# Designing a minibinder against a cyclodeaminase/cyclohydrolase domain

The target was a cyclodeaminase/cyclohydrolase domain-containing protein from unclassified Candidatus Omnitrophota.

Target sequence: MDYIKGSIKDYLKDLAAKMPAPGGGSAAALSAAMGASLLAMTCNFTLGKEKYRKYEPRIKKILAQALSLEKRFIKLVDDDIRAYASGDMERAIGVPAEVCFLSYDLMKLAGEVMQKGNRRLVSDAALAAVLAETSFVAGYLYVEANLRLLKSGLGHYKGLEKDLKPLKRKIRAMRKKVEVKVGYSA

Starting binder: SLEEMSLEELVKELAKAVETGKPVMRIFIYAFARAEEEGGEEEKEILKELKRLLKEAEEKRKKQ

Backbone model:
Amino acid sequence: MDYIKGSIKDYLKDLAAKMPAPGGGSAAALSAAMGASLLAMTCNFTLGKEKYRKYEPRIKKILAQALSLEKRFIKLVDDDIRAYASGDMERAIGVPAEVCFLSYDLMKLAGEVMQKGNRRLVSDAALAAVLAETSFVAGYLYVEANLRLLKSGLGHYKGLEKDLKPLKRKIRAMRKKVEVKVGYSA
Amino acid sequence: SLEEMSLEELVKELAKAVETGKPVMRIFIYAFARAEEEGGEEEKEILKELKRLLKEAEEKRKKQ
Repeated sequence: MDYIKGSIKDYLKDLAAKMPAPGGGSAAALSAAMGASLLAMTCNFTLGKEKYRKYEPRIKKILAQALSLEKRFIKLVDDDIRAYASGDMERAIGVPAEVCFLSYDLMKLAGEVMQKGNRRLVSDAALAAVLAETSFVAGYLYVEANLRLLKSGLGHYKGLEKDLKPLKRKIRAMRKKVEVKVGYSA
Repeated sequence: SLEEMSLEELVKELAKAVETGKPVMRIFIYAFARAEEEGGEEEKEILKELKRLLKEAEEKRKKQ
């Protein structure tokens, strides 16, 4: 079933039910998608405003990037479900890994928008950053869980923990800066 | 920068990372996702090459 073509209510009902899928991996992707949408919203409310005119070329590029991320994260919601249903371990690792790397990209863009974007929506840009870190950490949990289930032939994916661990530390530090900025300076 | 690279550029970047012993997984995941999204006649061969490069990287790591 393509949950991305259905209602939010039906997705959440099935997520909460005693069902093999949807599961937490799809929820991680959905969280990131919402973050990308919030960032795009902030960009849309920044464009065309005189106060932010000098950043307009960069904000337009960030908007395009946020919409691209949104589209990709939406697809990953159902990709995670299909990977679980098919028993495709390569996809079961790859989907949450992609969520991690894309969420790191989302976090970087959110940080720029918090500096350059519409101050009236700084909380929405900050929420995009919160969701980016949340989705990264969630994706990382599922990467680790699935790597423990690896059988012979997929050992080349074990490099994921080595490559992701430094990014996990960085995204957590970036999230902490967001909290300080919004909670004190916003 | 990886986000701005074409699929061809990503494949070359992965090969370079393998050769120089740099982190490979971000490049691989982006290239793999890009190849699946684009599809096309060569998708299967590109995915096979990406997996070969990743296995080569693992083998080089084990020998050190």

All structures and binding outcomes here were computed, not measured.

1. The first mutant combined I29->S and F32->M in binder helix 2. I29 had rested against target A97, E98 and F101, while F32 had no steady partner. The pair seemed to diminish predicted affinity sharply, and no reliable bound arrangement emerged. Serine was probably too small and polar to replace isoleucine's packing. The starting design remained the current lead.

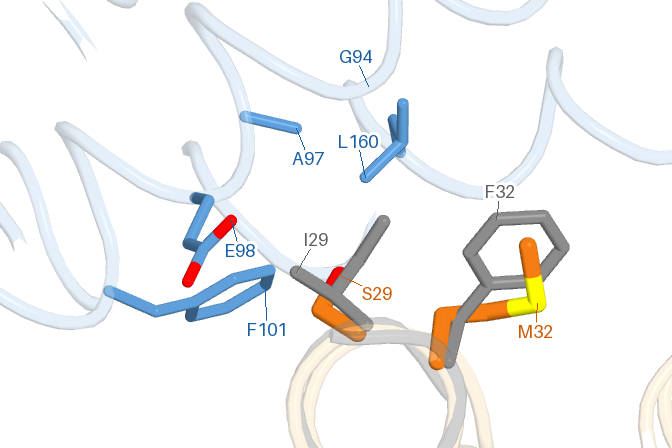
I29->S and F32->M overlaid on the earlier pose near target A97, E98 and F101, with old side chains gray, new ones orange and target residues blue. Here and below, any dashes link polar atoms that lie close in one sampled model; the text follows the consensus of the predictions, so the two can differ.

2. Next came I29->S with A33->L and E36->K. Along the helix from I29, A33 had grazed target R72 and E98, and E36 had formed a salt bridge with target R91. The changes badly hurt predicted binding. The binder could not be placed confidently, and the repeated serine was a natural suspect.

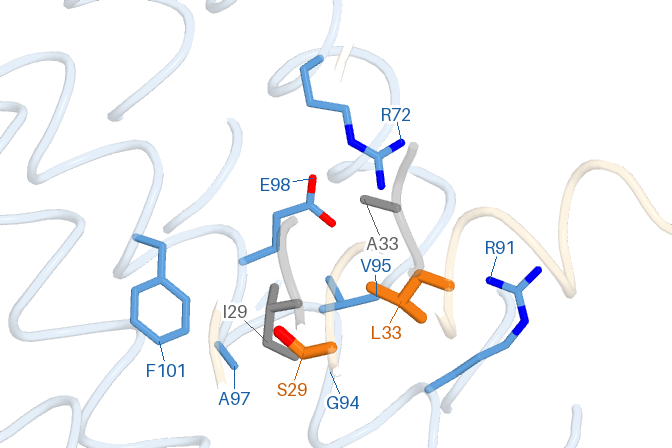
I29->S and A33->L near target G94, V95, A97 and E98.

3. R26->V and Y30->I replaced helix 2 residues that had both packed on target F101 and made polar contacts with its D105. Modelled engagement of the target waned steeply, leaving no dependable pose. Neither hydrocarbon side chain could hydrogen-bond to aspartate, which may explain the loss.

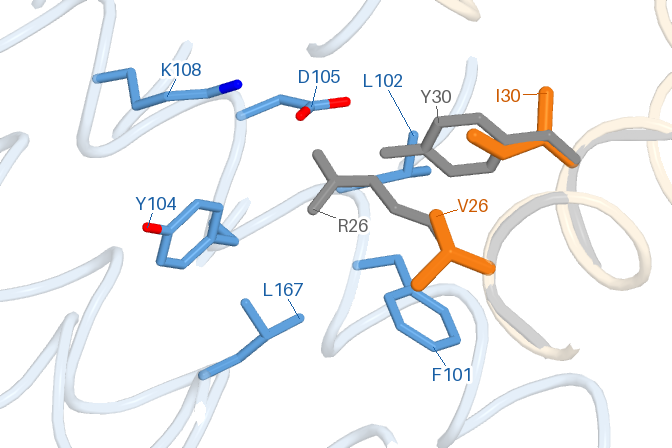
R26->V and Y30->I overlaid on the earlier pose near target F101, L102 and D105.

4. M25->Y accompanied E36->K in helix 2. M25 had nestled among target Y157, G159, L160 and D163, while E36 had paired with target R91. In the model, the changes rendered the binder much stickier, and this mutant became the current lead. Y25 kept methionine's contacts and added hydrogen bonds to the target backbone at H156 and G159. K36 paired with target D88 and lay against R91. Both plausibly helped by combining packing with a polar tip, though neither was tested alone.

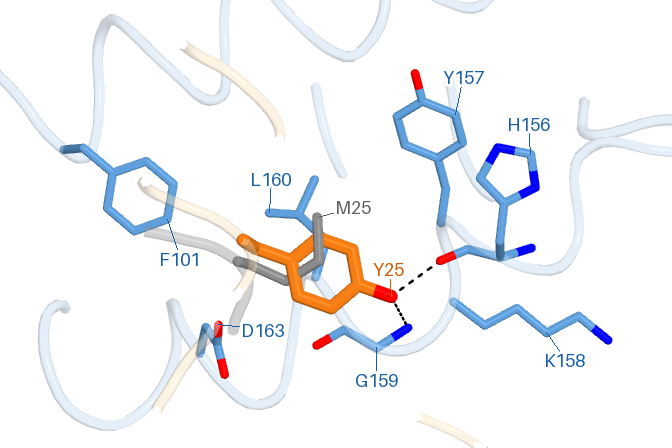
M25->Y among target H156, Y157, G159, L160 and D163.

5. I29->H came with K51->T and L54->Y in helix 3. I29 had touched target G94, A97 and E98, K51 had paired with target E90, and L54 had leaned on target H156. The mutant was predicted to be far less able to bind. No convincing complex formed, perhaps because histidine fitted poorly or threonine gave up the salt bridge.

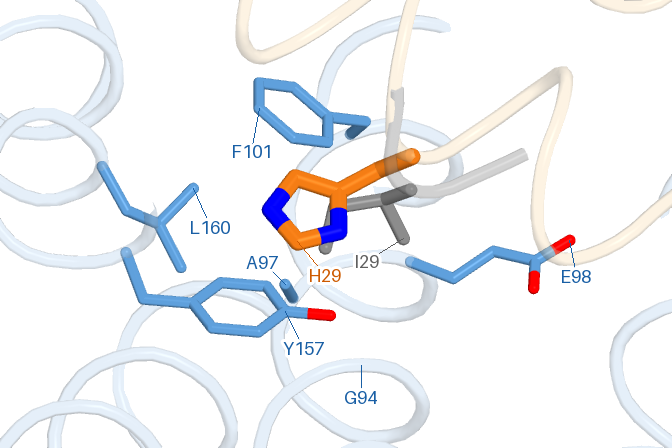
I29->H near target G94, A97 and E98.

6. F28->L, E37->D and R61->F spanned helices 2 and 3. F28 had packed against target Y157, E37 had paired with target R72 and K75, and R61 with target D163. The set was expected to disfavor complex formation strongly. The pose was uncertain, but a shorter acid and an uncharged ring could have cost those salt bridges.

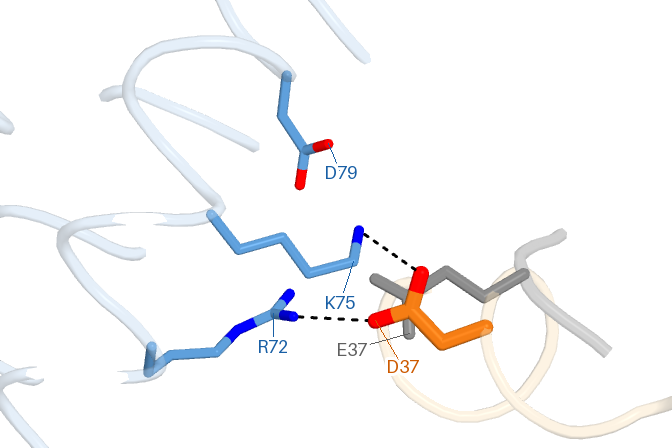
E37->D near target R72, K75 and D79.

7. F28->L returned with A33->Q and, in helix 3, E58->Y. F28 had rested on target Y157, whereas A33 had only brushed target R72, R91 and E98, and E58 target G159. Predicted affinity seemed to fall greatly. Q33 hydrogen-bonded to target R91 and E98, and Y58 met target H156, but L28 hardly reached Y157. Lost aromatic packing may have outweighed the additions.

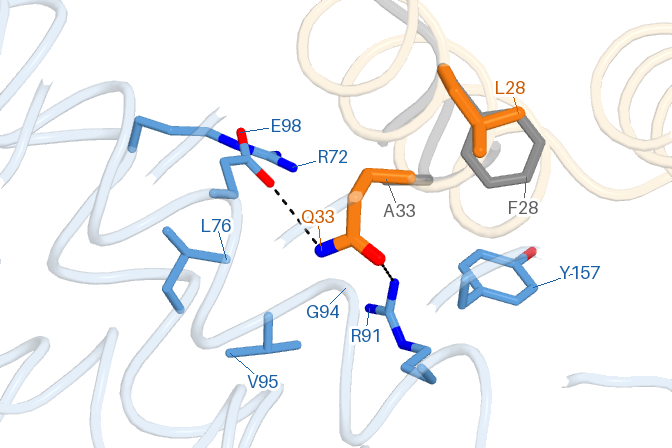
A33->Q and F28->L near target R91, E98 and Y157.

8. Consider F28->Y, Y30->F and E37->L. F28 had contacted target Y157, Y30 by then only skimmed target E98, and E37 had paired with target R72 and K75. The changes hurt modelled binding severely. Y28 gained hydrogen bonds to target E90 and H156, F30 stayed peripheral, and L37 merely grazed target K75. Lost charge pairing, or the cost of burying a hydroxyl, could have been responsible.

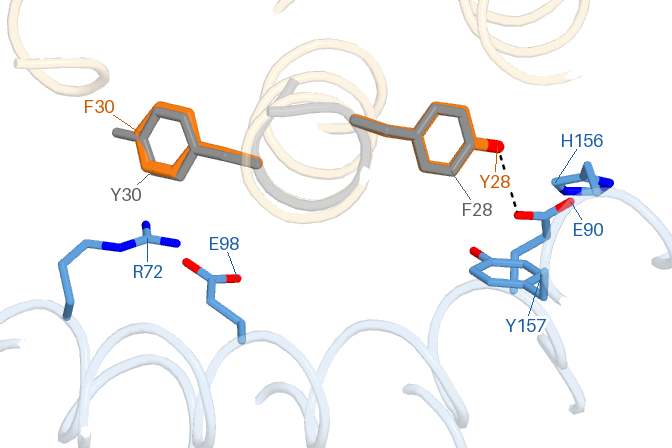
F28->Y and Y30->F near target E90, E98, H156 and Y157.

9. E3->A, in a loop, joined Y30->E and E58->D. E3 had hydrogen-bonded to target S68, while Y30 and E58 had lightly touched target E98 and G159, respectively. Predicted engagement waned. A3 had no steady partner, D58 met target H156, and E30 paired with target R72 as binder E37 lost that pairing. The new salt bridge was probably just an exchange.

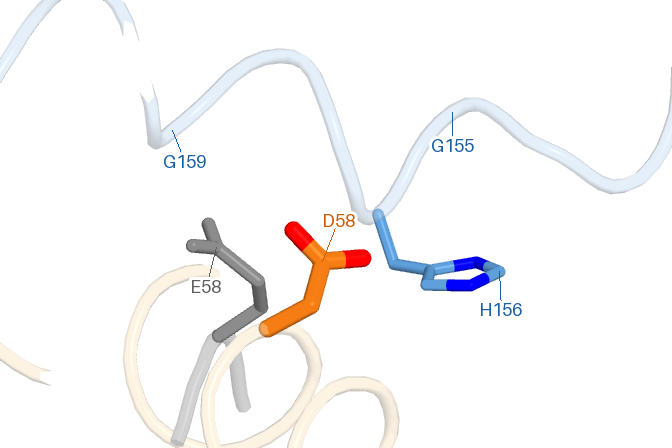
E58->D near target G155, H156 and G159.

10. I29->A and A33->I shifted bulk one helical turn along. I29 had covered target G94, A97 and E98, while A33 had made only glancing contact. The changes rendered the modelled binder far less sticky, with no trustworthy pose. Added bulk at 33 apparently could not replace the side chain at 29.

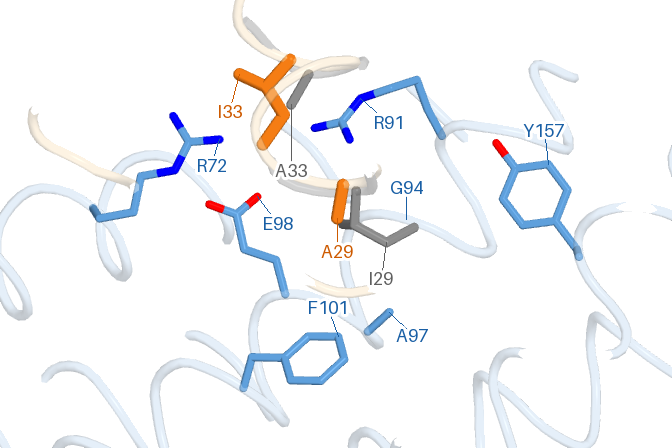
I29->A and A33->I overlaid on the earlier pose near target G94, A97 and E98.

11. Y25->Q, R26->E and L54->Q were tried together. Y25 had gripped the target around G159, R26 had held target F101 and D105, and L54 had touched target H156. The mutant was computed to be much less able to bind. Its placement was unresolved, but repulsion between binder E26 and target D105 was plausible, as was lost ring packing.

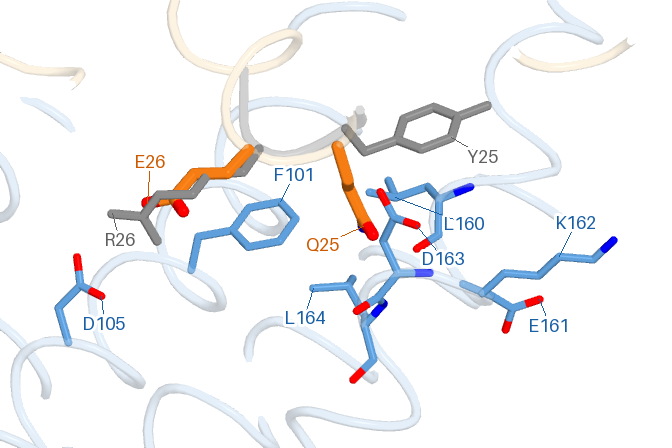
Y25->Q and R26->E overlaid on the earlier pose near target F101, D105 and D163.

12. P23->K, in a loop, accompanied L54->V and R61->Y. P23 had grazed target D163, R61 had paired with it, and L54 had rested on target H156. The predictions strongly disfavored complex formation. V54 kept its contact, but K23 and Y61 found no lasting partners, and binder V24 lost its backbone hydrogen bond to D163. A looser hold on that aspartate was a likely cause.

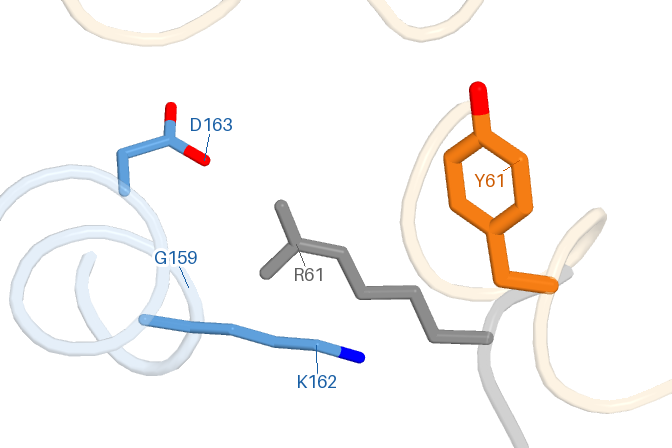
R61->Y near target G159, K162 and D163.

13. Y30->F, F32->M and A33->L all lay in helix 2. F32 had packed against target E90 and R91, while Y30 and A33 had scarcely reached the surface around target E98. The trio seemed to enhance predicted affinity, and this mutant became the current lead. F30 stayed marginal, M32 contacted target E90 and Y157, and L33 settled onto target R91, G94, V95 and E98. Binder I29 also gained target Y157 and L160. Fuller nonpolar packing probably helped. Each change had appeared in a losing mutant, so the accompanying changes mattered.

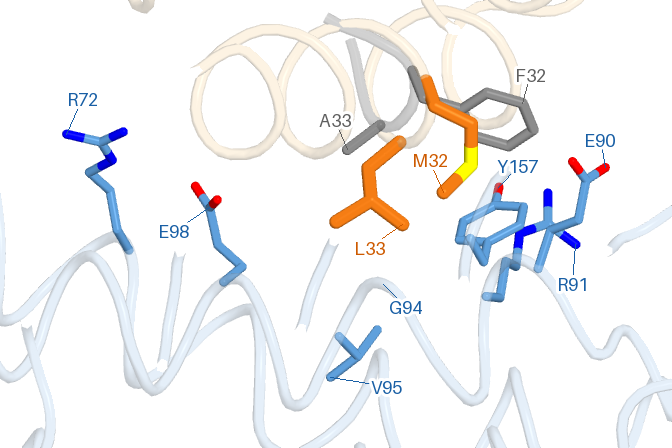
A33->L and F32->M near target E90, R91, G94, V95 and Y157.

14. Then came R26->T, K36->M and E37->D. R26 had formed a salt bridge with target D105, K36 with target D88 and E90, and E37 with target K75. The changes greatly hurt predicted binding. No credible pose remained, possibly because charge pairing was removed near both ends of helix 2.

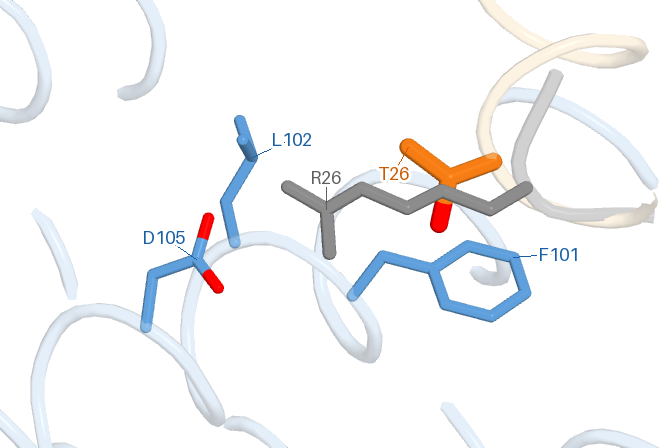
R26->T overlaid on the earlier pose near target F101, L102 and D105.

15. Y25->R, L33->V and L54->Y altered residues that had packed around target Y157, G94 and H156, respectively. Computed engagement waned. R25 paired with target D163 but left Y157, V33 kept only target G94 and V95, and Y54 added a hydrogen bond to the backbone of target H156. The new polar contacts apparently did not repay the lost packing.

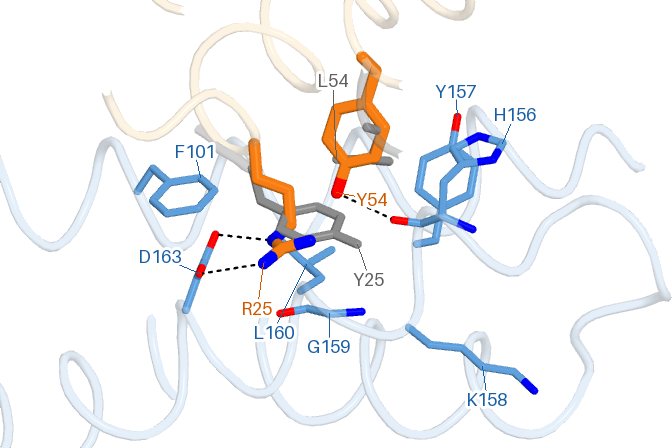
Y25->R and L54->Y near target H156, Y157 and D163.

16. M32->V came with K36->H and L54->N. M32 had lain against target E90 and Y157, K36 had paired with target D88 and E90, and L54 had packed on target H156. In the model, the binder became far less sticky. V32 only brushed its partners, H36 touched target R91 but lost the salt bridges, and N54 traded packing for a hydrogen bond to the H156 backbone. Reduced reach and charge were plausible causes.

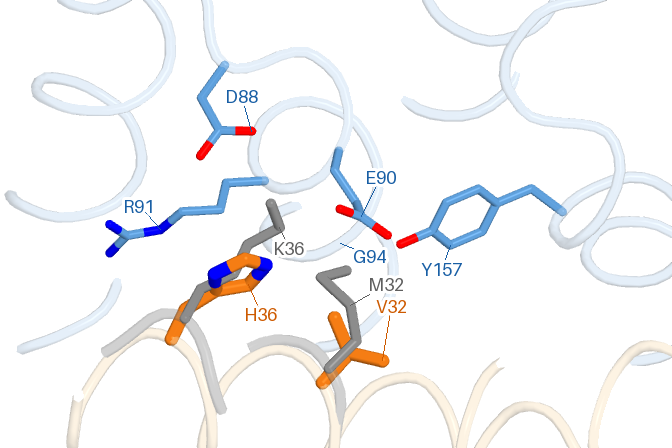
K36->H and M32->V near target D88, E90, R91 and Y157.

Mutant 13 was the best design overall, predicted to bind far better than the start, with a confidently modelled interface. It carried M25->Y, Y30->F, F32->M, A33->L and E36->K.

Final binder: SLEEMSLEELVKELAKAVETGKPVYRIFIFAMLRAKEEGGEEEKEILKELKRLLKEAEEKRKKQ

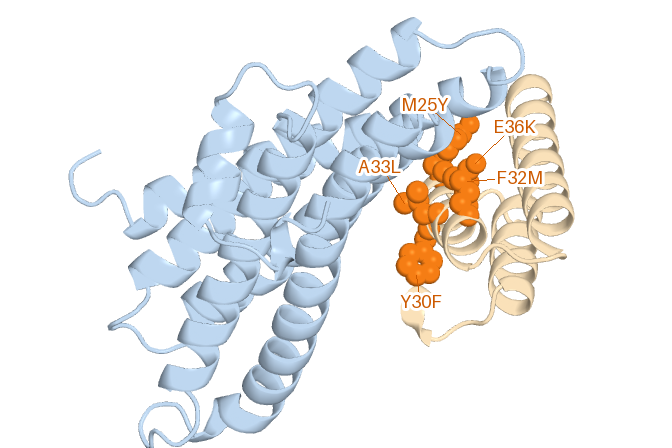
The final complex, with the target pale blue, the binder pale orange and side chains differing from the start as orange spheres.

Against this target, the predictions favor a closely packed binder helix 2 flanked by matching charges, although every preference is inferred from grouped changes. The packing face suits tyrosine at 25 to reach the target backbone, phenylalanine at 28 and methionine at 32 against target Y157, and isoleucine at 29 and leucine at 33 over target G94. Around it, the predictions favor binder R26 facing target D105, K36 facing target D88 and E90, and E37 facing target K75, with binder L54 on target H156. They disfavor shrinking those nonpolar side chains, making position 29 polar, removing those salt bridges, and adding polar contacts at the expense of packing.